Side-chain changes in a minibinder against TcrA

A tyrosine stands on one helix of TcrA, a transcriptional regulatory protein from Lactobacillus. Like any exposed tyrosine, it offers a partner both a flat ring to rest against and a hydroxyl for hydrogen bonding.

The target sequence, possibly a single domain of the protein, was: MSEQELVSHNSIQLNGQETQLMDYIILNEGKELSTEELLSHVWKNDEDANSDVVWIYVSYLRQKLQSIQSTITIDGIKGGNYQLVK

The starting design, a helical minibinder of 93 residues, was: PSIKEILESLLKDLKGKSSADQLKIIQSYFSGMSKDDIKELLEAFMEVSKNELPKRARLIFKAAEEMADQGSIQAAAEGFNALYSDYIAKINQ

This is the structural model for those sequences.
């Protein structure tokens, strides 16, 4: 799906990394995604990235989703599994 | 006051505080600043800390700067706090 079909791009702006993270989470709706899986697929070219990076980016996505009053949120704790929740 | 003076004051206030208190202090500073001043503060911090911060800090800095540019003060403060935590962890080694 395009970014326009999944996230209202006219209401929030995502940087390239935020977009890749959001796209991956949406693509895998219904699946719990481990921190390691997110690192290997979304930050594959950023060897220094760790669970803190994943957590802060998820936190930014949560805040941006909240700002457009989305019913979608992302469940998960730092270092754990993340999952899209409607 | 200049951005460098604000940064110096902020770093002094953050020293020795708990993680929760540090975020609160950063939020307090940012709430009194324009979005452009917040971006300049983030840039100034990156300049003085660049030799100490791990490479991943660039990912956090870029996102925090965009949040400040969009006027999301709480998110920008969280980004600064993450950068500061990495900085303090490095210099305390």

All structures and binding effects described here were computed, and none was measured. Each step changed the parent sequence, meaning the best design up to that point, and was judged against it. The starting design had no reliably predicted position on the target.

Step 1. Q74M replaced a glutamine in helix 5 of the binder, where no contacts could yet be assigned. The calculation suggested unchanged binding to the target, and the parent sequence was retained. Exchanging a polar amide for a hydrophobic side chain of similar length left the binder's placement uncertain.

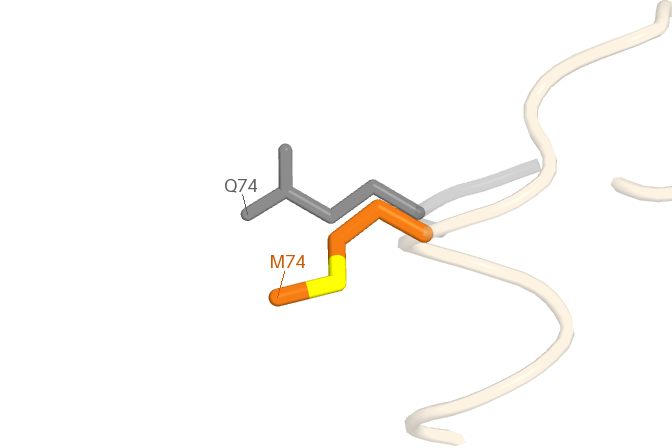
The binder change Q74M, with the old side chain in gray and the new one in orange; target residues, blue in these close-ups, were too distant to be drawn. These views use one predicted model apiece and draw its polar contacts as dashes; only those that persist from model to model count as bonds in the text.

Step 2. G79M put a long side chain in place of a helix 5 glycine with no established target partner. With this change in place, the modelled binder appeared to underperform the parent sequence, and the methionine was dropped. The variant also lacked a dependable pose, so contacts could not explain the loss.

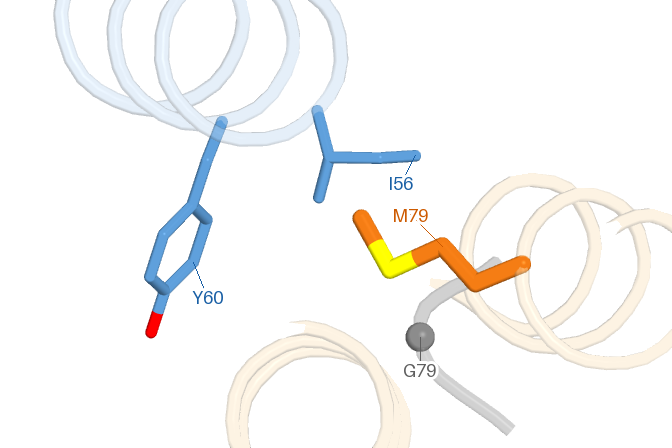
The binder change G79M, shown with target I56 and Y60.

Step 3. P54Y/R56Y placed tyrosines at a loop proline and a helix 4 arginine of the binder, neither with known contacts. Predicted affinity decreased with the parent sequence as reference, and the pair was set aside. The docking remained unresolved. Losing either the proline's rigidity or the arginine's charge might have mattered, but the two effects could not be separated.

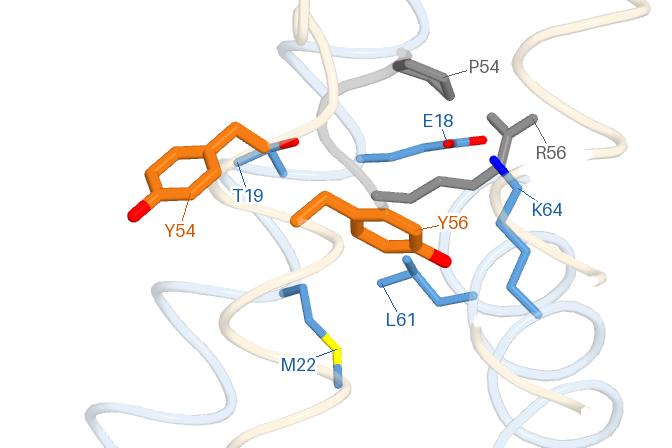
P54Y/R56Y, with the old binder laid onto the new pose, shown with target E18, T19, M22, L61 and K64.

Step 4. K55F/A64Y introduced aromatic rings at two helix 4 positions whose partners were likewise undefined. In essence, the pair pushed computed binding downward, and the starting design remained the parent sequence. No trustworthy complex emerged, so the cause was unclear, although added aromatic surface was evidently not enough to settle the binder on the target.

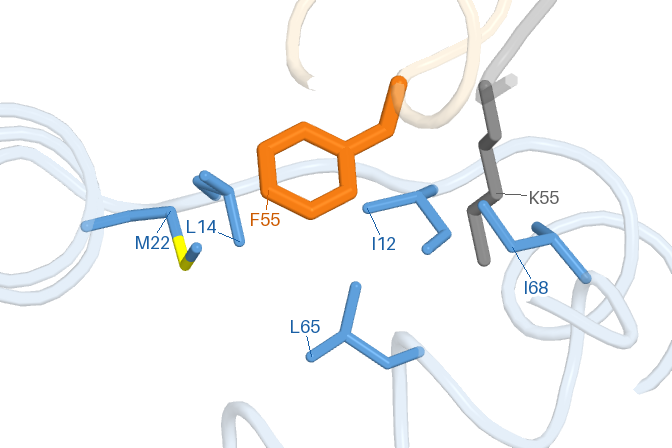
K55F, with the old binder laid onto the new pose, shown with target I12, L14, M22, L65 and I68.

Step 5. Q70E converted a helix 4 glutamine, with no assignable contacts, into an acid of nearly the same shape. According to the model, binding moved sharply upward, and the variant became the parent sequence. The binder now had a credible pose, in which its E70 lay against target Y60 and formed a hydrogen bond with it. A carboxylate is a good acceptor for a tyrosine hydroxyl, which may have helped fix the orientation despite the nearby negative charge of target E18. This did not establish that the position required an acid.

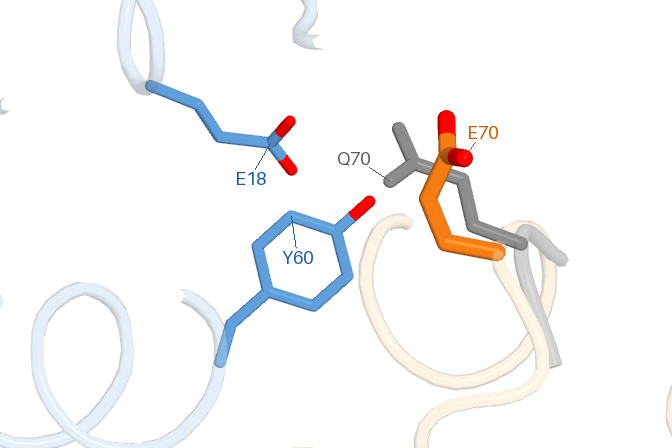
Q70E, with the old binder laid onto the new pose, shown with target E18 and Y60.

Step 6. R56I/A75W altered a helix 4 arginine that rested on target D48 and N50, and a helix 5 alanine that sat against target S59 and Y60. Evaluation of the pair suggested far poorer predicted binding, and neither change was kept. The binder could no longer be placed with confidence. Tryptophan may have been too large for the space beside the target helix, or isoleucine a poor partner for the polar target loop.

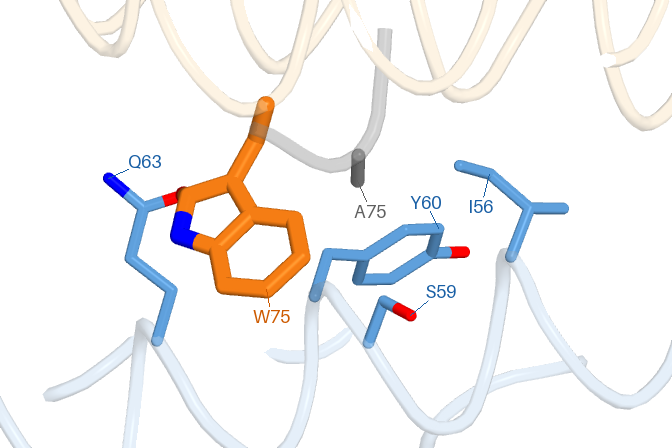
The binder change A75W, shown with target I56, S59, Y60 and Q63.

Step 7. K55H/Q74Y changed two peripheral binder residues: K55 in helix 4 only grazed target D48, and Q74 in helix 5 just reached target Q63. With both in place, the modelled binder appeared to fall far short of the parent sequence, which was retained. Yet the histidine packed against target D48 and hydrogen-bonded to it, while the tyrosine kept a faint contact with target Q63. These contacts did not explain the loss, and neither change could be singled out.

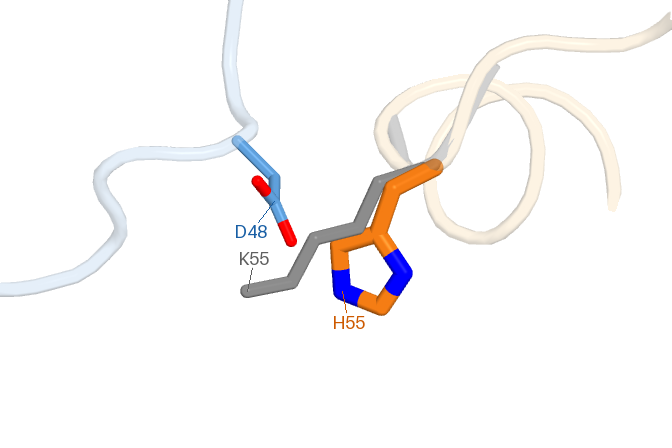
The binder change K55H, shown with target D48.

Step 8. I60W enlarged a helix 4 isoleucine of the binder that lay against target D52. Relative to the parent sequence, computed affinity decreased steeply, and the isoleucine stayed. The variant had no well-defined position on the target. The likely reason was steric, since a broad, rigid indole would be hard to accommodate where the much smaller isoleucine already met the target helix.

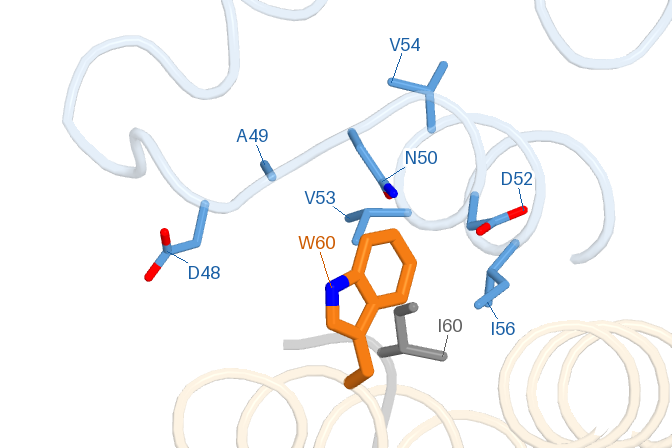
I60W, with the variant laid onto the earlier pose, shown with target residues including D48, A49, D52, V53 and I56.

Step 9. E78D shortened a helix 5 glutamate that both leaned on target W55 and hydrogen-bonded to it. The change pushed predicted binding downward and was discarded. The aspartate still touched target W55 but bonded to target S59 instead, while binder Q74 settled against target Q63. With the charge unaltered, reach was the probable issue: glutamate's extra methylene seemed to bring its carboxylate to the tryptophan's ring NH.

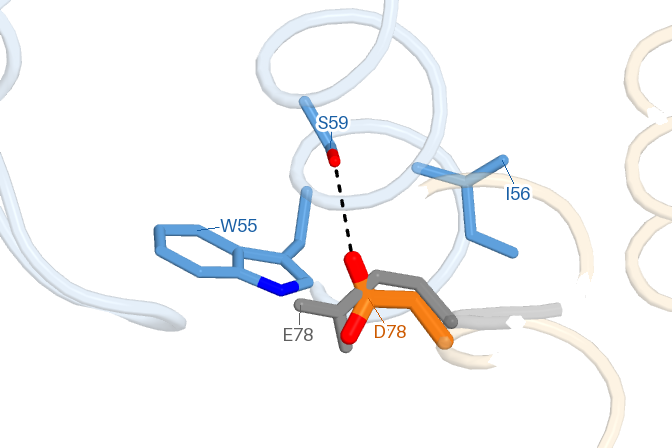
The binder change E78D, shown with target W55, I56 and S59.

Step 10. L59A/E70H changed two residues of binder helix 4. The leucine had contacted target D48 and A49, and the glutamate had bonded to target Y60 while lying near target E18. In the model, binding moved upward, and both changes entered the parent sequence. Binder A59 touched only target D48, while binder H70 stayed against target Y60 and formed a hydrogen bond with target E18. The gain could have come from removing hydrophobic bulk beside an acidic loop, from relieving repulsion between two acids, or from both.

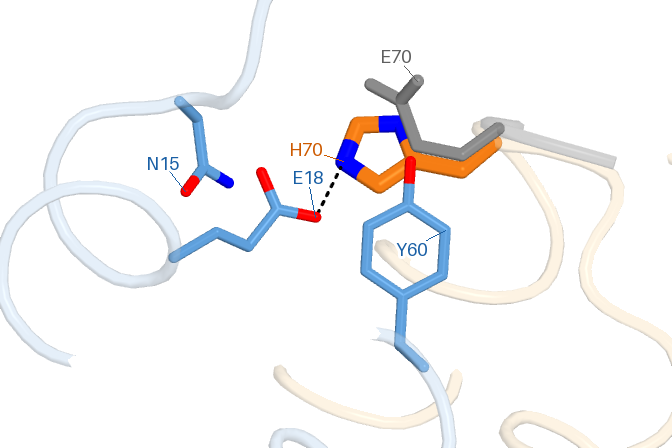
The binder change E70H, shown with target N15, E18 and Y60.

Step 11. M67I replaced a helix 4 methionine nestled among target I56, Y57 and Y60. The calculation suggested much poorer binding, and the methionine was kept. Isoleucine touched the same target residues, and binder R56 and Q74 even gained contacts with target N50 and Q63, respectively, so the pattern of contacts did not account for the loss. Possibly the flexible, unbranched methionine fitted against the aromatic rings more closely than a shorter, branched side chain could.

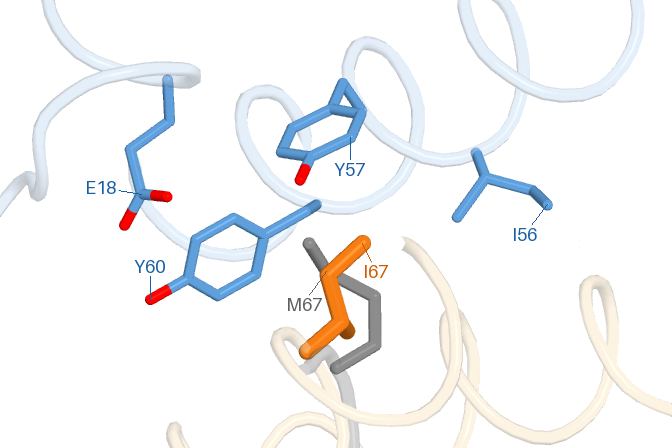
The binder change M67I, shown with target E18, I56, Y57 and Y60.

Step 12. S72N changed a serine in the loop between binder helices 4 and 5, where it touched target Y60 and hydrogen-bonded to target Q63. With asparagine in place, the binder was predicted to underperform the parent sequence, and the serine stayed. The new side chain contacted both target residues but lacked the hydrogen bond. Serine's short hydroxyl probably suited that spacing better, and a new salt bridge between binder R56 and target D52 did not make up the difference.

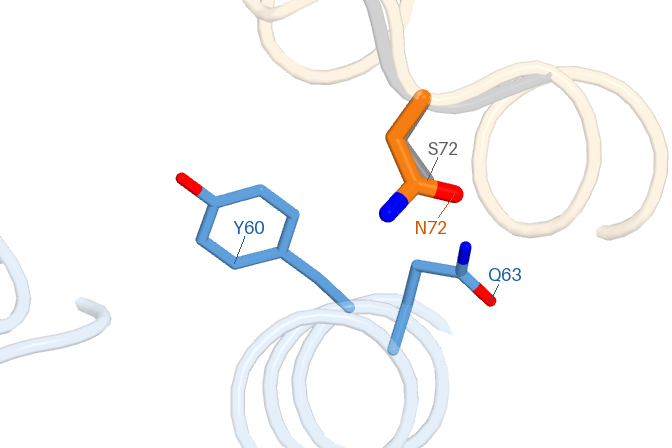
The binder change S72N, shown with target Y60 and Q63.

Step 13. A20D/N81L altered residues in binder helices 2 and 5, neither in lasting contact with the target. Expected affinity was roughly maintained, and the parent sequence stood. The new aspartate and leucine also stayed clear of the interface, which probably explained why an added charge and an added hydrophobic group made so little difference together.

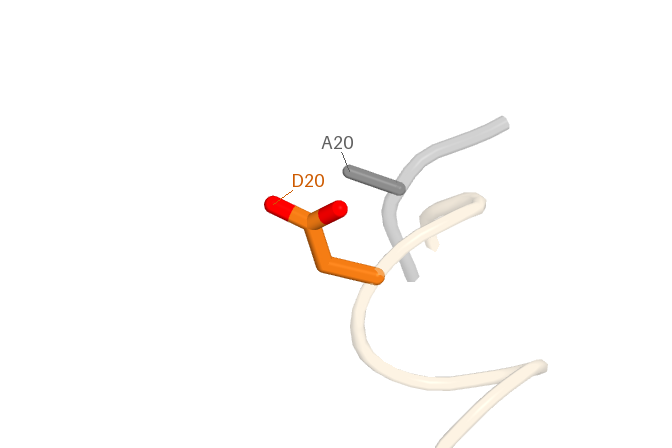
The binder change A20D, with no target residue near enough to be drawn.

Step 14. K55N put a shorter, neutral side chain in place of the helix 4 lysine that brushed target D48. The change pushed computed binding essentially nowhere and was not carried forward. The asparagine made no persistent target contact, which implied that the lysine had contributed little despite its opposite charge to the aspartate.

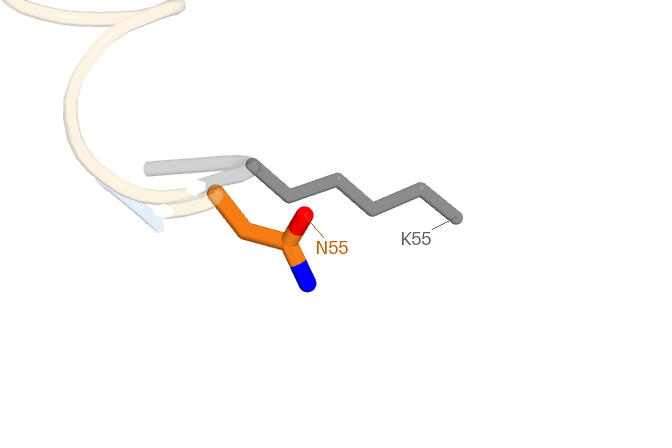
The binder change K55N, with no target residue close enough to appear.

Step 15. A63M/G79W enlarged two small binder residues: the helix 4 alanine lay against target I56 and Y57, and the helix 5 glycine lightly touched target I56. By the model's estimate, binding moved far downward from the parent sequence, and the pair was rejected. The predicted complex lost its definition. Both positions faced the same target isoleucine, so added bulk probably filled space it needed, although either change could have been responsible.

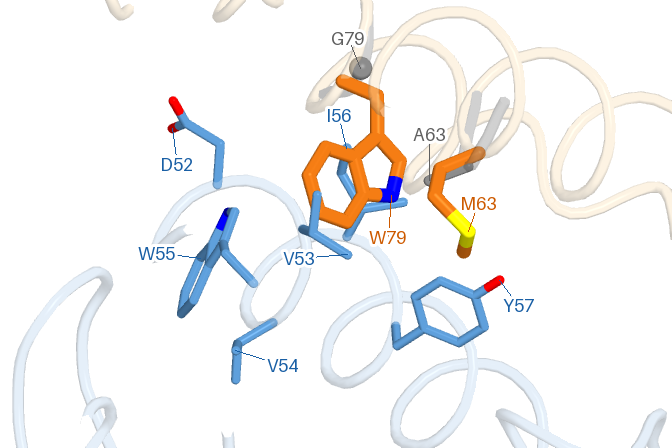
A63M/G79W, with the variant laid onto the earlier pose, shown with target residues D52 through Y57.

Step 16. A75G removed the methyl group of the helix 5 alanine that sat against target S59 and Y60. Modelling suggested poorer binding, and the alanine was retained. Glycine lost both contacts and made only a glancing one with target I56. The methyl group probably filled a small gap at the interface, and glycine's flexibility may also have weakened the binder helix.

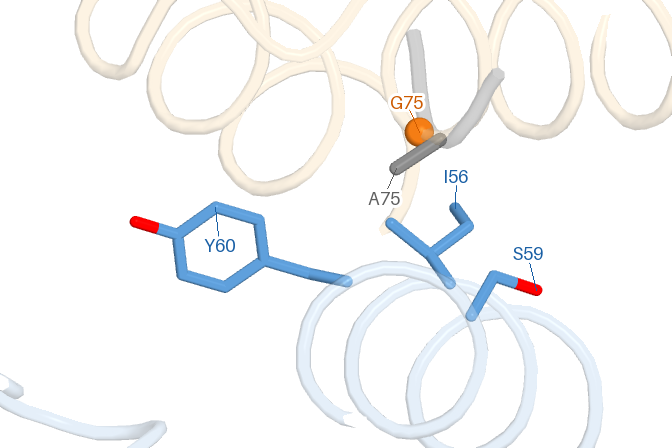
The binder change A75G, shown with target I56, S59 and Y60.

Step 17. H70E restored glutamate in place of the binder histidine that bonded to target E18 and rested on target Y60. With this change, the modelled binder appeared to match the parent sequence, which kept its histidine. The glutamate again packed against and bonded to target Y60, close to the like charge of target E18, and binder R56 gained a contact with target N50. Since the two residues performed about equally when binder A59 was present, L59A was the likelier source of the gain in step 10.

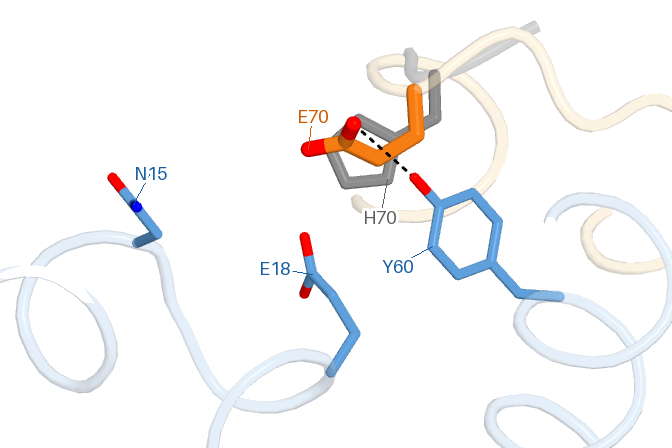
The binder change H70E, shown with target N15, E18 and Y60.

The best design was the one from step 10, which differed from the start by L59A/Q70H. It had a confidently modelled interface and was predicted to bind far better than the starting design.

Its sequence was: PSIKEILESLLKDLKGKSSADQLKIIQSYFSGMSKDDIKELLEAFMEVSKNELPKRARAIFKAAEEMADHGSIQAAAEGFNALYSDYIAKINQ

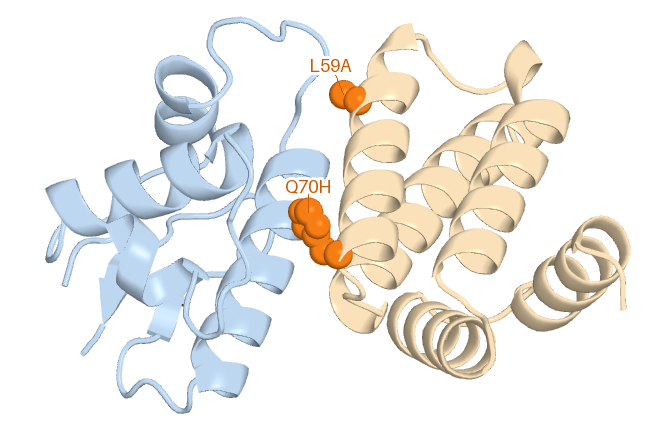
The whole final complex, with the target in pale blue, the binder in pale orange and the side chains changed by L59A/Q70H as orange spheres.

The predictions favored a binder that laid helices 4 and 5 closely against the target helix bearing W55, I56, Y57 and Y60. At the center, binder M67 met target I56, Y57 and Y60, and its flexible side chain was strongly preferred to isoleucine. Small binder residues lay nearby at A63, A75 and G79, with alanine preferred to glycine at position 75. Toward the target's acidic end, binder I60 and A82 rested on target D52, and binder R56 and A59 on target D48, where alanine probably served better than leucine.

Around this core, the predictions favored polar groups with suitable reach: histidine or glutamate at binder position 70 beside target Y60 and E18, serine at binder position 72 for target Q63, and glutamate at binder position 78 for target W55. Binder E66 also hydrogen-bonded to target Y57. It lay near the like charge of target E18, as binder D86 did near target D52, but neither binder acid was varied.

The predictions argued against tryptophan at binder position 60, against shortening binder E78 and against enlarging binder S72 to asparagine. They also disfavored the pairs that brought large side chains to binder positions 63, 74, 75 and 79, although individual effects there were not isolated. Overall, the modelled target favored a close fit and well-placed hydrogen bonds over added bulk.